The starting design is an antibody Fv set against a DNA-binding protein from Alphaproteobacteria.

Target: MDIRDIFAQNIRRVRRQRGVSQEELASLANIDRTYVSALERSVYSASLDVVASIAKALDVEPHELLLKSRRN

Starting design: VH: QVQLQQPGAELVKPGTSMKLSCKASGYGSTQKFIHWVKQRPGQGLEWIGMILRDKDYKKYNENFKSKATLTVDKSSSTAYMQFSSLTSEDSAVYYCVRLRIRPFTDNPNSTYWGQGTTLTVSS VL: DIVLTQSPASLAVSLGQRATISCRASESLDEGDYNDLHWYQQKPGQPPKLLIFRASYRASGIPVRFSGSGSRTDFTLTINPVEADDVATYYCHQIYQLPWTFGSGTKLEIK

Modelled complex:
Amino acid sequence: MDIRDIFAQNIRRVRRQRGVSQEELASLANIDRTYVSALERSVYSASLDVVASIAKALDVEPHELLLKSRRN
Amino acid sequence: QVQLQQPGAELVKPGTSMKLSCKASGYGSTQKFIHWVKQRPGQGLEWIGMILRDKDYKKYNENFKSKATLTVDKSSSTAYMQFSSLTSEDSAVYYCVRLRIRPFTDNPNSTYWGQGTTLTVSS
Amino acid sequence: DIVLTQSPASLAVSLGQRATISCRASESLDEGDYNDLHWYQQKPGQPPKLLIFRASYRASGIPVRFSGSGSRTDFTLTINPVEADDVATYYCHQIYQLPWTFGSGTKLEIK
Repeated sequence: MDIRDIFAQNIRRVRRQRGVSQEELASLANIDRTYVSALERSVYSASLDVVASIAKALDVEPHELLLKSRRN
Repeated sequence: QVQLQQPGAELVKPGTSMKLSCKASGYGSTQKFIHWVKQRPGQGLEWIGMILRDKDYKKYNENFKSKATLTVDKSSSTAYMQFSSLTSEDSAVYYCVRLRIRPFTDNPNSTYWGQGTTLTVSS
Repeated sequence: DIVLTQSPASLAVSLGQRATISCRASESLDEGDYNDLHWYQQKPGQPPKLLIFRASYRASGIPVRFSGSGSRTDFTLTINPVEADDVATYYCHQIYQLPWTFGSGTKLEIK
């Protein structure tokens, strides 16, 4: 599984649990909403700084957004 | 260890407004989301809403949008829930809760409940 | 909103026997790796205490006689053997999505 797919899947999962829309996540992480959408579609490779900003916005550690699904 | 400190009891008259506090302290208090839960005597638990401690970002249960306002004071690490126009239906125990939700975790130690504030609204 | 239907509302069990509590969700709580359902124990005058998280994982310090099972929409809390200290009300709780919702509770008594 591509690391971009793992990141996208984990963002979607955690956002759902917290009730955070893509637009709200973009605001909290101080990045563009279309960039959030692109990350969740595995289109772009996020920088380490972007991974950290999204993790902070979702109140998780950065590495947790990069962990592969246990069922795979 | 994180602790969530709440006053034990509050007695108020109908029609007034009231502000309940929840002060976070201790190790591991980096988690930002604070949730509020209502429990009426002999009834189940209801989620009221959540607020992000570092920013004015909040979500409400639709059933509580007109009743409660969530705020934070970052300098004192204190979250507040303010009621508008109290009625007897507001008499309940109110908990503040910090629950870390992680994609993968086998460590539940980040789940903390305050001791609860018993609010009594009596005429 | 996800409705959690908890049964029975009350349960009387002899010391040393098995107690079984059911929680059914109106929507699947399966988020891929886990089922986002928790079980709590609550004694009078105390906040809820976490017993089982994500359907089947025992919280730190919880005795092995407490276990959780189930997936998607059907979940079970099992207490075996029941001890006197287990007299309490038990709640299921989903964190799959907002709003958080809870079962209506099961009061456990010793007969």

Numbering runs sequentially along each chain. Binder residues carry VH or VL, and all others are the target's. CDR-H1 meets Lys56 and Asp59, while CDR-H2 covers Val20, Glu24 and Leu28. CDR-H3 reaches from Gln17 and Arg18 across to Glu61, Glu64 and the C-terminal tail. The acidic CDR-L1 faces Arg13 and that tail, and CDR-L3 sits where the Arg13 helix ends.

Every structure and effect here comes from structure prediction, and no binding was measured.

## Trial 1

VH Lys59Asp + VL Asp33Glu alters two charged contacts. The lysine salt-bridges Glu24 and hydrogen-bonds to the Gly19 backbone; the aspartate pairs with Arg13 and holds Ser69, Arg70 and Arg71.

The predicted loss is large, and no reliable pose emerges. An acid facing Glu24 probably turns attraction into repulsion, though the longer VL Glu33 may also fit poorly.

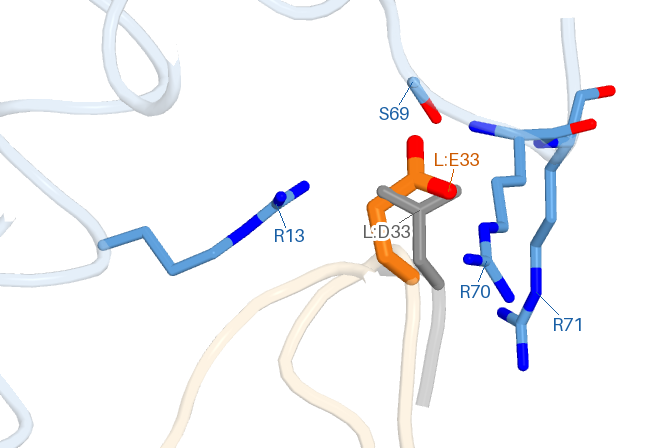
VL Asp33Glu overlaid on the earlier pose near Arg13 and Ser69 to Arg71, with the old side chain gray, the new orange and target residues blue. Dashes in these pictures mark polar contacts in a single prediction; a bond that most other predictions lack is treated as absent in the text.

## Trial 2

Next comes VH Tyr57Asn + VL Gln97Asn. The tyrosine, in CDR-H2, lies across Val20, Glu24 and Leu28 and hydrogen-bonds to Glu24, while the glutamine only grazes Arg16.

Predicted binding is reduced. VH Asn57 reaches only Leu28, and VL Asn97 still grazes Arg16. The likelier cause is that a small polar group cannot cover this largely hydrophobic patch.

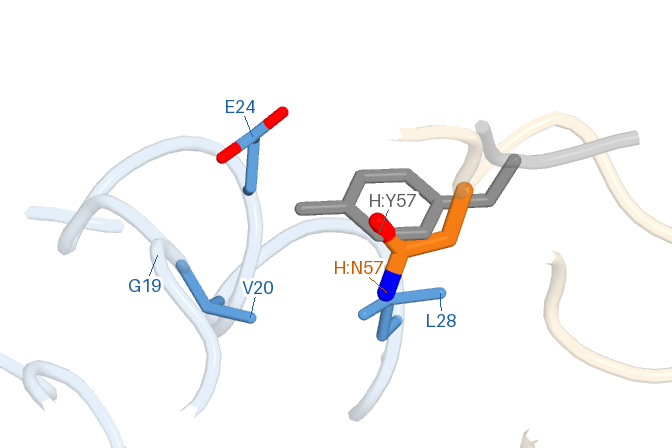
VH Tyr57Asn beside Val20, Glu24 and Leu28.

## Trial 3

In VH Pro103Arg + VL Asp33Asn, the CDR-H3 proline rests against Asn10 and Glu64, and the aspartate links Arg13 with the tail.

The pair is predicted to weaken binding. VH Arg103 hydrogen-bonds to Asn10 but brings positive charge close to Arg13, while neutral VL Asn33 gives up the Arg13 salt bridge. Both plausibly make that arginine harder to accommodate.

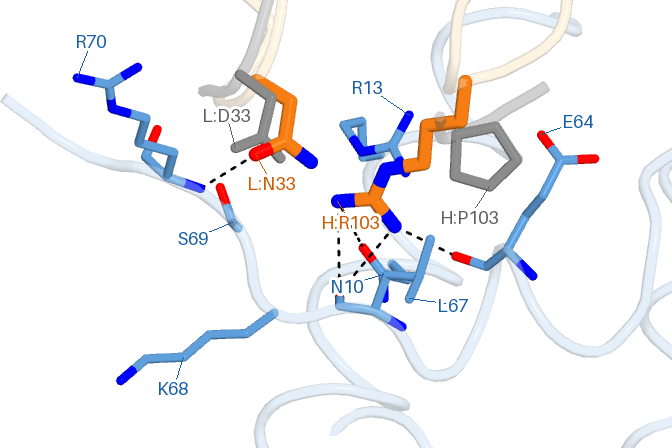
VH Pro103Arg + VL Asp33Asn near Asn10, Arg13, Glu64 and Ser69, with the old binder overlaid on the new pose.

## Trial 4

VH Lys59Ile + VL Glu31Ile puts hydrocarbon in place of the lysine that pairs with Glu24 and the glutamate that pairs with Arg13.

Predicted binding is sharply reduced, and the Fv cannot be placed with confidence. Isoleucine can form neither salt bridge, so both target charges may be left without these partners.

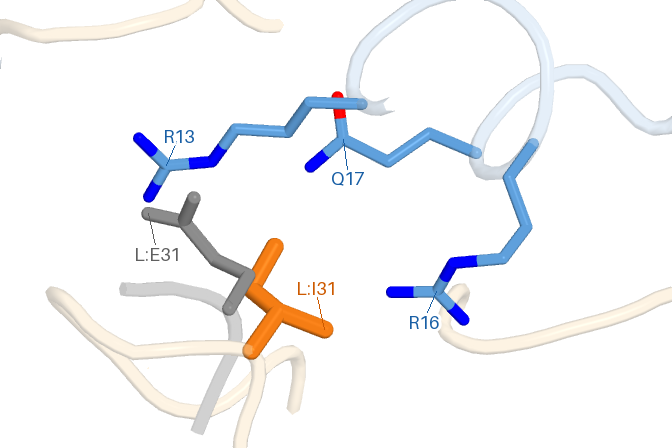
VL Glu31Ile near Arg13, Arg16 and Gln17.

## Trial 5

The edits are VH Arg102Trp + VL Tyr96Val. The arginine salt-bridges Glu64; the tyrosine lies against Arg16 and bonds to it through its own backbone.

The predicted effect is negative. VH Trp102 contacts Val60 and hydrogen-bonds to Glu64, but VL Val96 merely brushes Gln17, and CDR-L1 loses salt bridges to Arg13 and Arg71. The new packing apparently cannot repay the lost charge pairs and Arg16 contact.

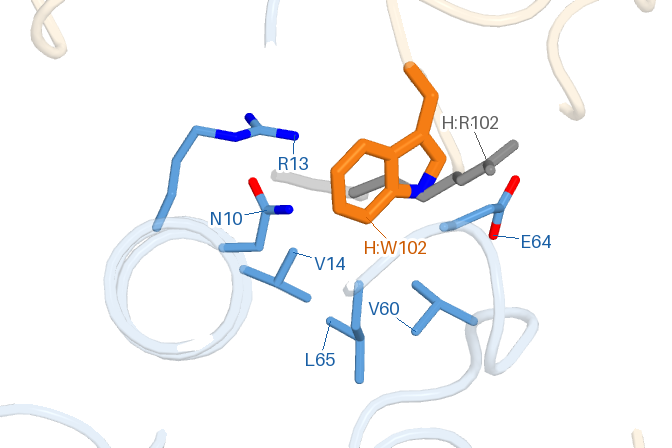
VH Arg102Trp near Val60 and Glu64, with the old binder overlaid on the new pose.

## Trial 6

VH Ile34Leu + VH Ile101Leu swaps two side chains for their isomer. VH Ile34 has no stable target contact, while VH Ile101 touches Gln17 and Arg18, with a backbone hydrogen bond to the latter.

Predicted binding is improved, and this becomes the working design. VH Leu101 keeps the Gln17 contact and the backbone bond, and VH Phe104 now meets Asn10 and Arg13, although VH Arg100 loses Glu61. Moving the side-chain branch away from the backbone may help CDR-H3 settle, but either edit could be responsible.

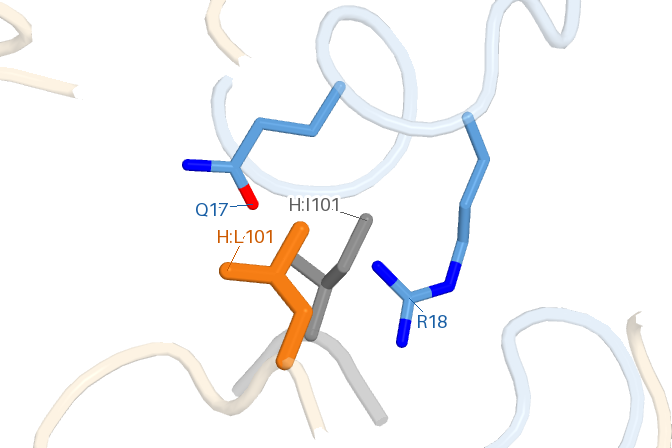
VH Ile101Leu beside Gln17 and Arg18.

## Trial 7

VH Leu101Phe + VL Tyr96Pro changes two residues whose backbones bond to the target, the leucine to Arg18 and the tyrosine to Arg16.

A large predicted loss follows, with no dependable pose. Proline lacks an amide hydrogen and constrains its loop, which could disrupt the Arg16 contact; phenylalanine may also fit badly beside Gln17.

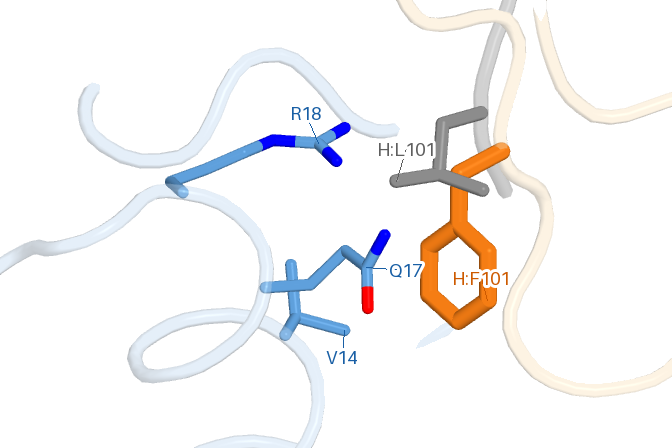
VH Leu101Phe near Val14, Gln17 and Arg18.

## Trial 8

In VL Arg54Gln + VL Leu98Tyr, the CDR-L2 arginine has no lasting target contact, and the CDR-L3 leucine nestles against Arg18 and Gly19.

These edits are predicted to weaken binding greatly, and the pose becomes uncertain. A bulky ring may not suit the turn at Gly19, though an indirect role for the arginine cannot be excluded.

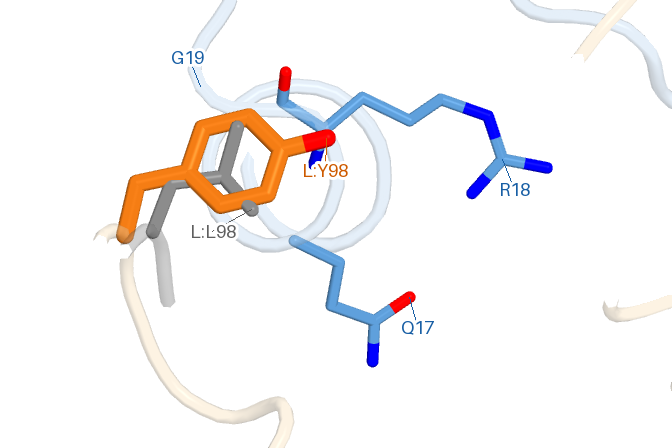
VL Leu98Tyr overlaid on the earlier pose near Gln17, Arg18 and Gly19.

## Trial 9

VH Tyr57Phe removes the hydroxyl from the ring that covers Val20, Glu24 and Leu28, and with it a hydrogen bond to Glu24.

The result is a predicted gain, and the edit joins the working design. VH Phe57 keeps the ring's packing, and VH Leu52 regains contact with Leu28. The patch seems to value aromatic surface over that hydrogen bond, perhaps because burying a hydroxyl costs more than the bond returns.

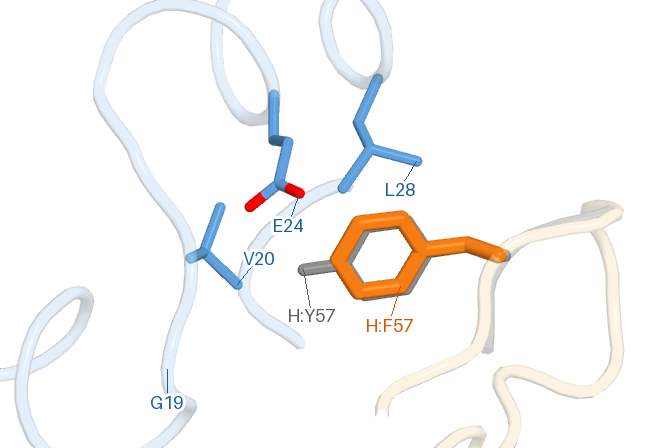
VH Tyr57Phe beside Val20, Glu24 and Leu28.

## Trial 10

VH Leu101Phe + VL Gly32Ala enlarges the leucine at Gln17 and Arg18, and the CDR-L1 glycine whose backbone bonds to Arg71.

Predicted binding is reduced. VH Phe101 holds no stable contact, and VL Ala32 only skims Gln9 and Ser69. VL Glu31 trades Arg13 for Arg16, and VL Asp30 releases Arg71. Both loops appear sensitive to added bulk.

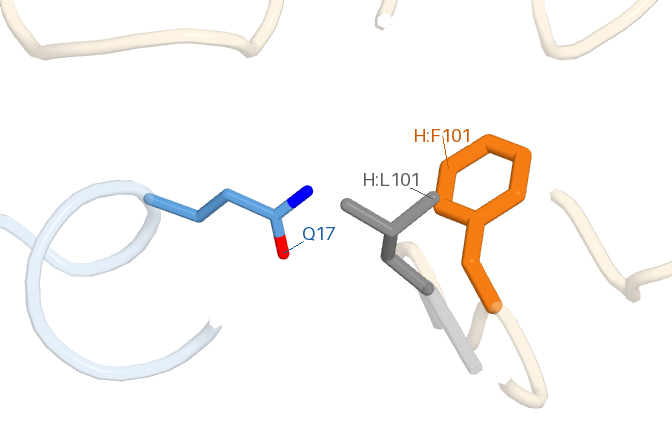
VH Leu101Phe near Gln17.

## Trial 11

VH Phe57Thr replaces the ring lying over Val20, Glu24 and Leu28.

Alone, it brings a large predicted loss. VH Thr57 scarcely reaches Glu24 and Leu28 and leaves Val20 altogether. As with asparagine, the side chain is probably too small to span the patch.

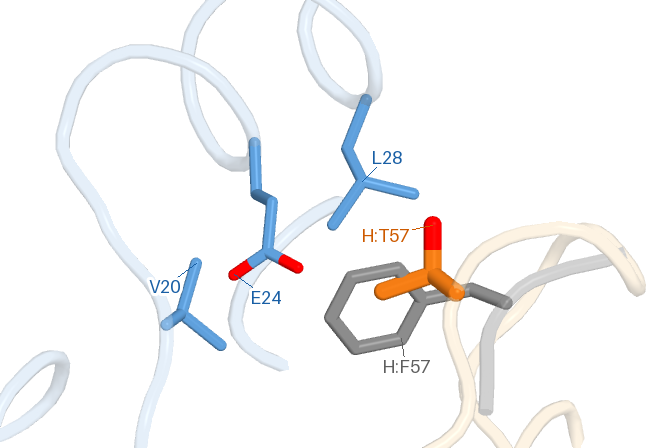
VH Phe57Thr near Val20, Glu24 and Leu28.

## Trial 12

VH Phe57Tyr + VL Leu98Asp restores the hydroxyl near Glu24 and puts an acid where leucine touches Arg18 and Gly19.

The predicted effect is strongly negative, with no trustworthy pose. This sequence differs from the trial 6 design only by VL Asp98, which implicates the aspartate. Despite the nearby arginine, the site seems to need nonpolar packing.

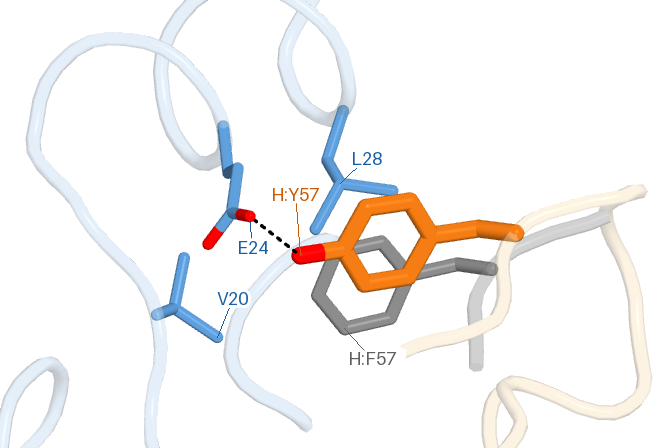
VH Phe57Tyr beside Val20, Glu24 and Leu28.

## Trial 13

Both edits in VL Ile95Thr + VL Leu98Phe fall in CDR-L3, where the isoleucine brushes Gln17 and the leucine meets Arg18 and Gly19.

Predicted binding is greatly reduced, yet both new residues keep those contacts. Elsewhere, VL Asp36 loses Gln17, and VH Arg100 engages Asp59 as VH Lys32 loses its bond there. The interface may have shifted, but the contacts do not explain so large a drop.

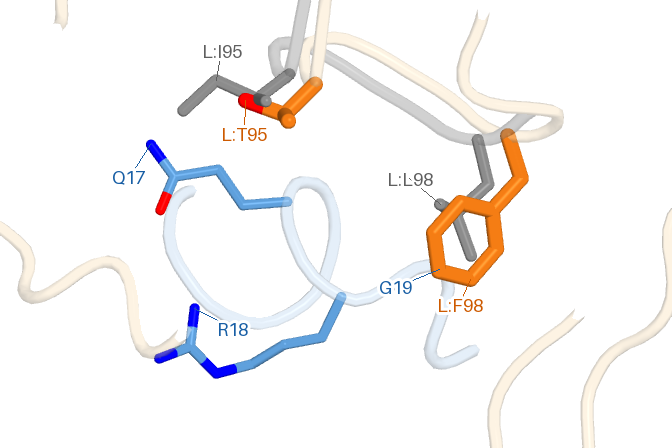
VL Ile95Thr + VL Leu98Phe near Gln17, Arg18 and Gly19.

## Trial 14

VH Phe57Arg + VL Glu31Asn changes the ring on the Val20 and Leu28 patch and the glutamate that salt-bridges Arg13.

Together they are predicted to weaken binding severely, leaving the pose unresolved. Arginine could in principle pair with Glu24, but likely covers the hydrophobic surface poorly, and asparagine offers Arg13 no countercharge.

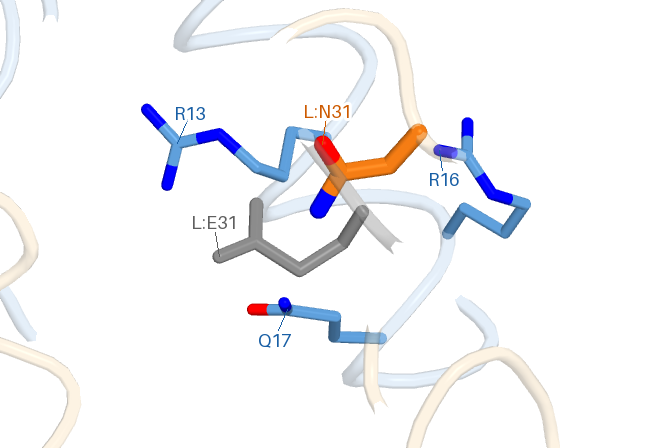
VL Glu31Asn near Arg13, Arg16 and Gln17.

## Trial 15

VH Lys59Arg keeps the positive charge at the position that bridges Glu24 and the Gly19 backbone.

The predicted loss is large. VH Arg59 makes the same contacts, so they offer no explanation; the only contact lost is a distant one, between VL Asp30 and Arg71. Lysine's slimmer tip may fit better, since matching its charge is evidently not enough in the model.

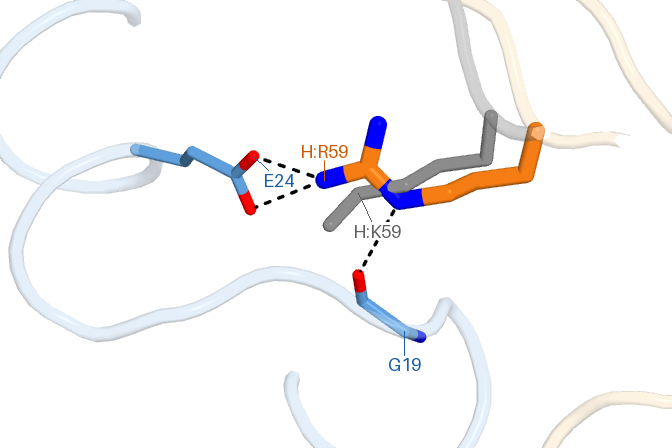
VH Lys59Arg beside Gly19 and Glu24.

## Trial 16

VL Asp30Phe + VL Gly32Glu alters two CDR-L1 residues that hold Arg71, by a salt bridge and a backbone hydrogen bond respectively.

The predicted effect is negative. VL Phe30 finds no lasting partner, and VL Glu32 only grazes Gln9, Arg13 and Ser69. VL Glu31 and VL Asp33 both lose their Arg13 salt bridges, suggesting that loop shape matters as well as charge.

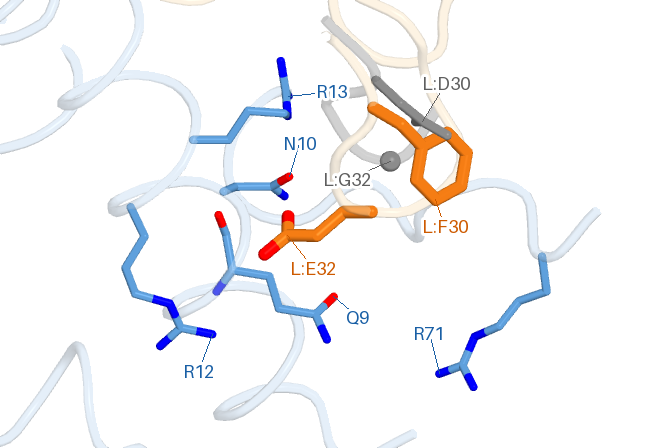
VL Asp30Phe + VL Gly32Glu near Gln9, Arg13 and Arg71.

## Trial 17

VH Leu101Ile + VL Asp30Pro reverts the leucine at Gln17 and Arg18 and replaces the aspartate paired with Arg71.

A predicted loss results. Neither new residue keeps a stable contact, and VH Phe104 leaves Asn10. This fits a preference for leucine at VH 101, though the proline may share the blame.

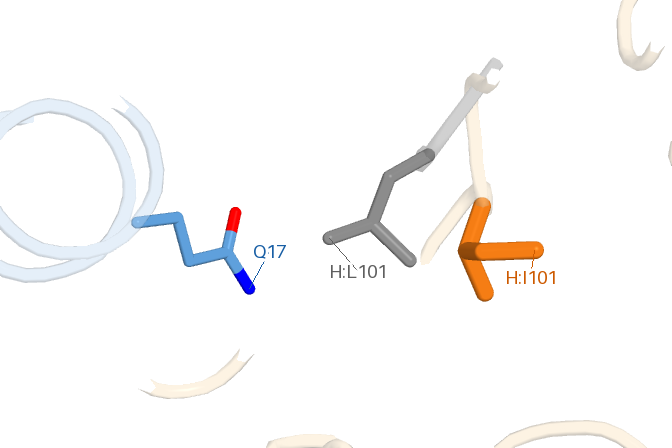
VH Leu101Ile near Gln17.

## Trial 18

VH Arg98Gly + VH Asn107Val edits two CDR-H3 residues, neither in sustained contact with the target.

Predicted binding is improved, and both edits enter the working design. The new residues also stay clear of the target, but VH Leu99 gains a backbone bond to Arg18, VH Phe104 moves from Ser69 to Glu64, and VH Phe33 reaches Leu58. VL Asp30 loses Arg71. The benefit is probably indirect, through a reshaped CDR-H3, and cannot be assigned to either edit.

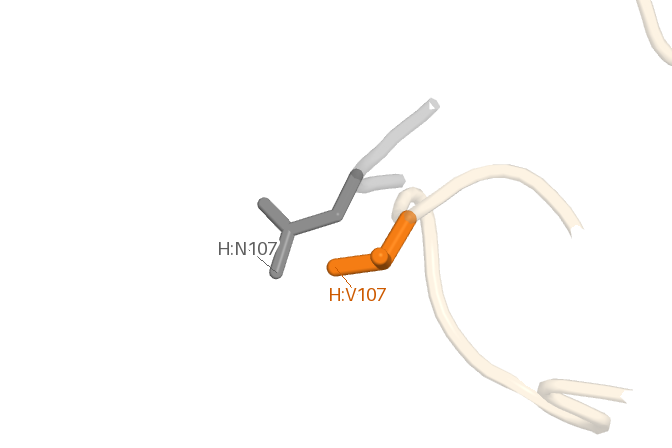
VH Asn107Val, with no target residue close enough to draw.

## The resulting design

The best design overall carries VH Ile34Leu + Tyr57Phe + Arg98Gly + Ile101Leu + Asn107Val, with VL untouched. Its modelled interface is confident, and its predicted gain over the start is large.

Final design: VH: QVQLQQPGAELVKPGTSMKLSCKASGYGSTQKFLHWVKQRPGQGLEWIGMILRDKDFKKYNENFKSKATLTVDKSSSTAYMQFSSLTSEDSAVYYCVGLRLRPFTDVPNSTYWGQGTTLTVSS VL: DIVLTQSPASLAVSLGQRATISCRASESLDEGDYNDLHWYQQKPGQPPKLLIFRASYRASGIPVRFSGSGSRTDFTLTINPVEADDVATYYCHQIYQLPWTFGSGTKLEIK

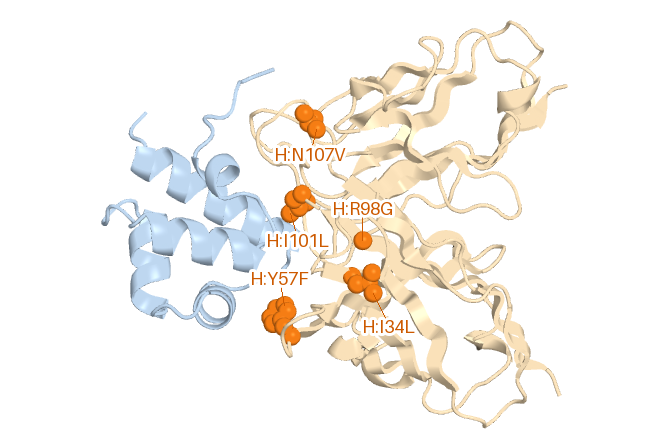
The final complex, with the target pale blue, the binder pale orange and side chains that differ from the start as orange spheres.

## What the target wants

The predictions favor an aromatic ring at VH 57, phenylalanine over tyrosine, on the Val20 and Glu24 patch, with lysine specifically at VH 59 for Glu24 and Gly19. Around the helix end at Arg18, they favor leucines at VH 101 and VL 98, with VL Tyr96 against Arg16.

Charges are best matched locally, although this evidence comes mostly from paired edits. Acidic VL Glu31 and VL Asp33 face Arg13, while basic VH Arg100 and VH Arg102 face Glu61 and Glu64. VH Lys32 and VH Phe33 contact Asp59 in both the starting and final designs, but were never varied. The Arg71 salt bridge appears dispensable, and residues that shape CDR-H3 without touching the target are worth exploring.

The predictions argue against small or charged residues at VH 57, replacing VH Lys59, and rings at VH 101 or VL 98. They also disfavor an acid at VL 98, side chains at VL Gly32, and adding positive charge or removing acids near Arg13.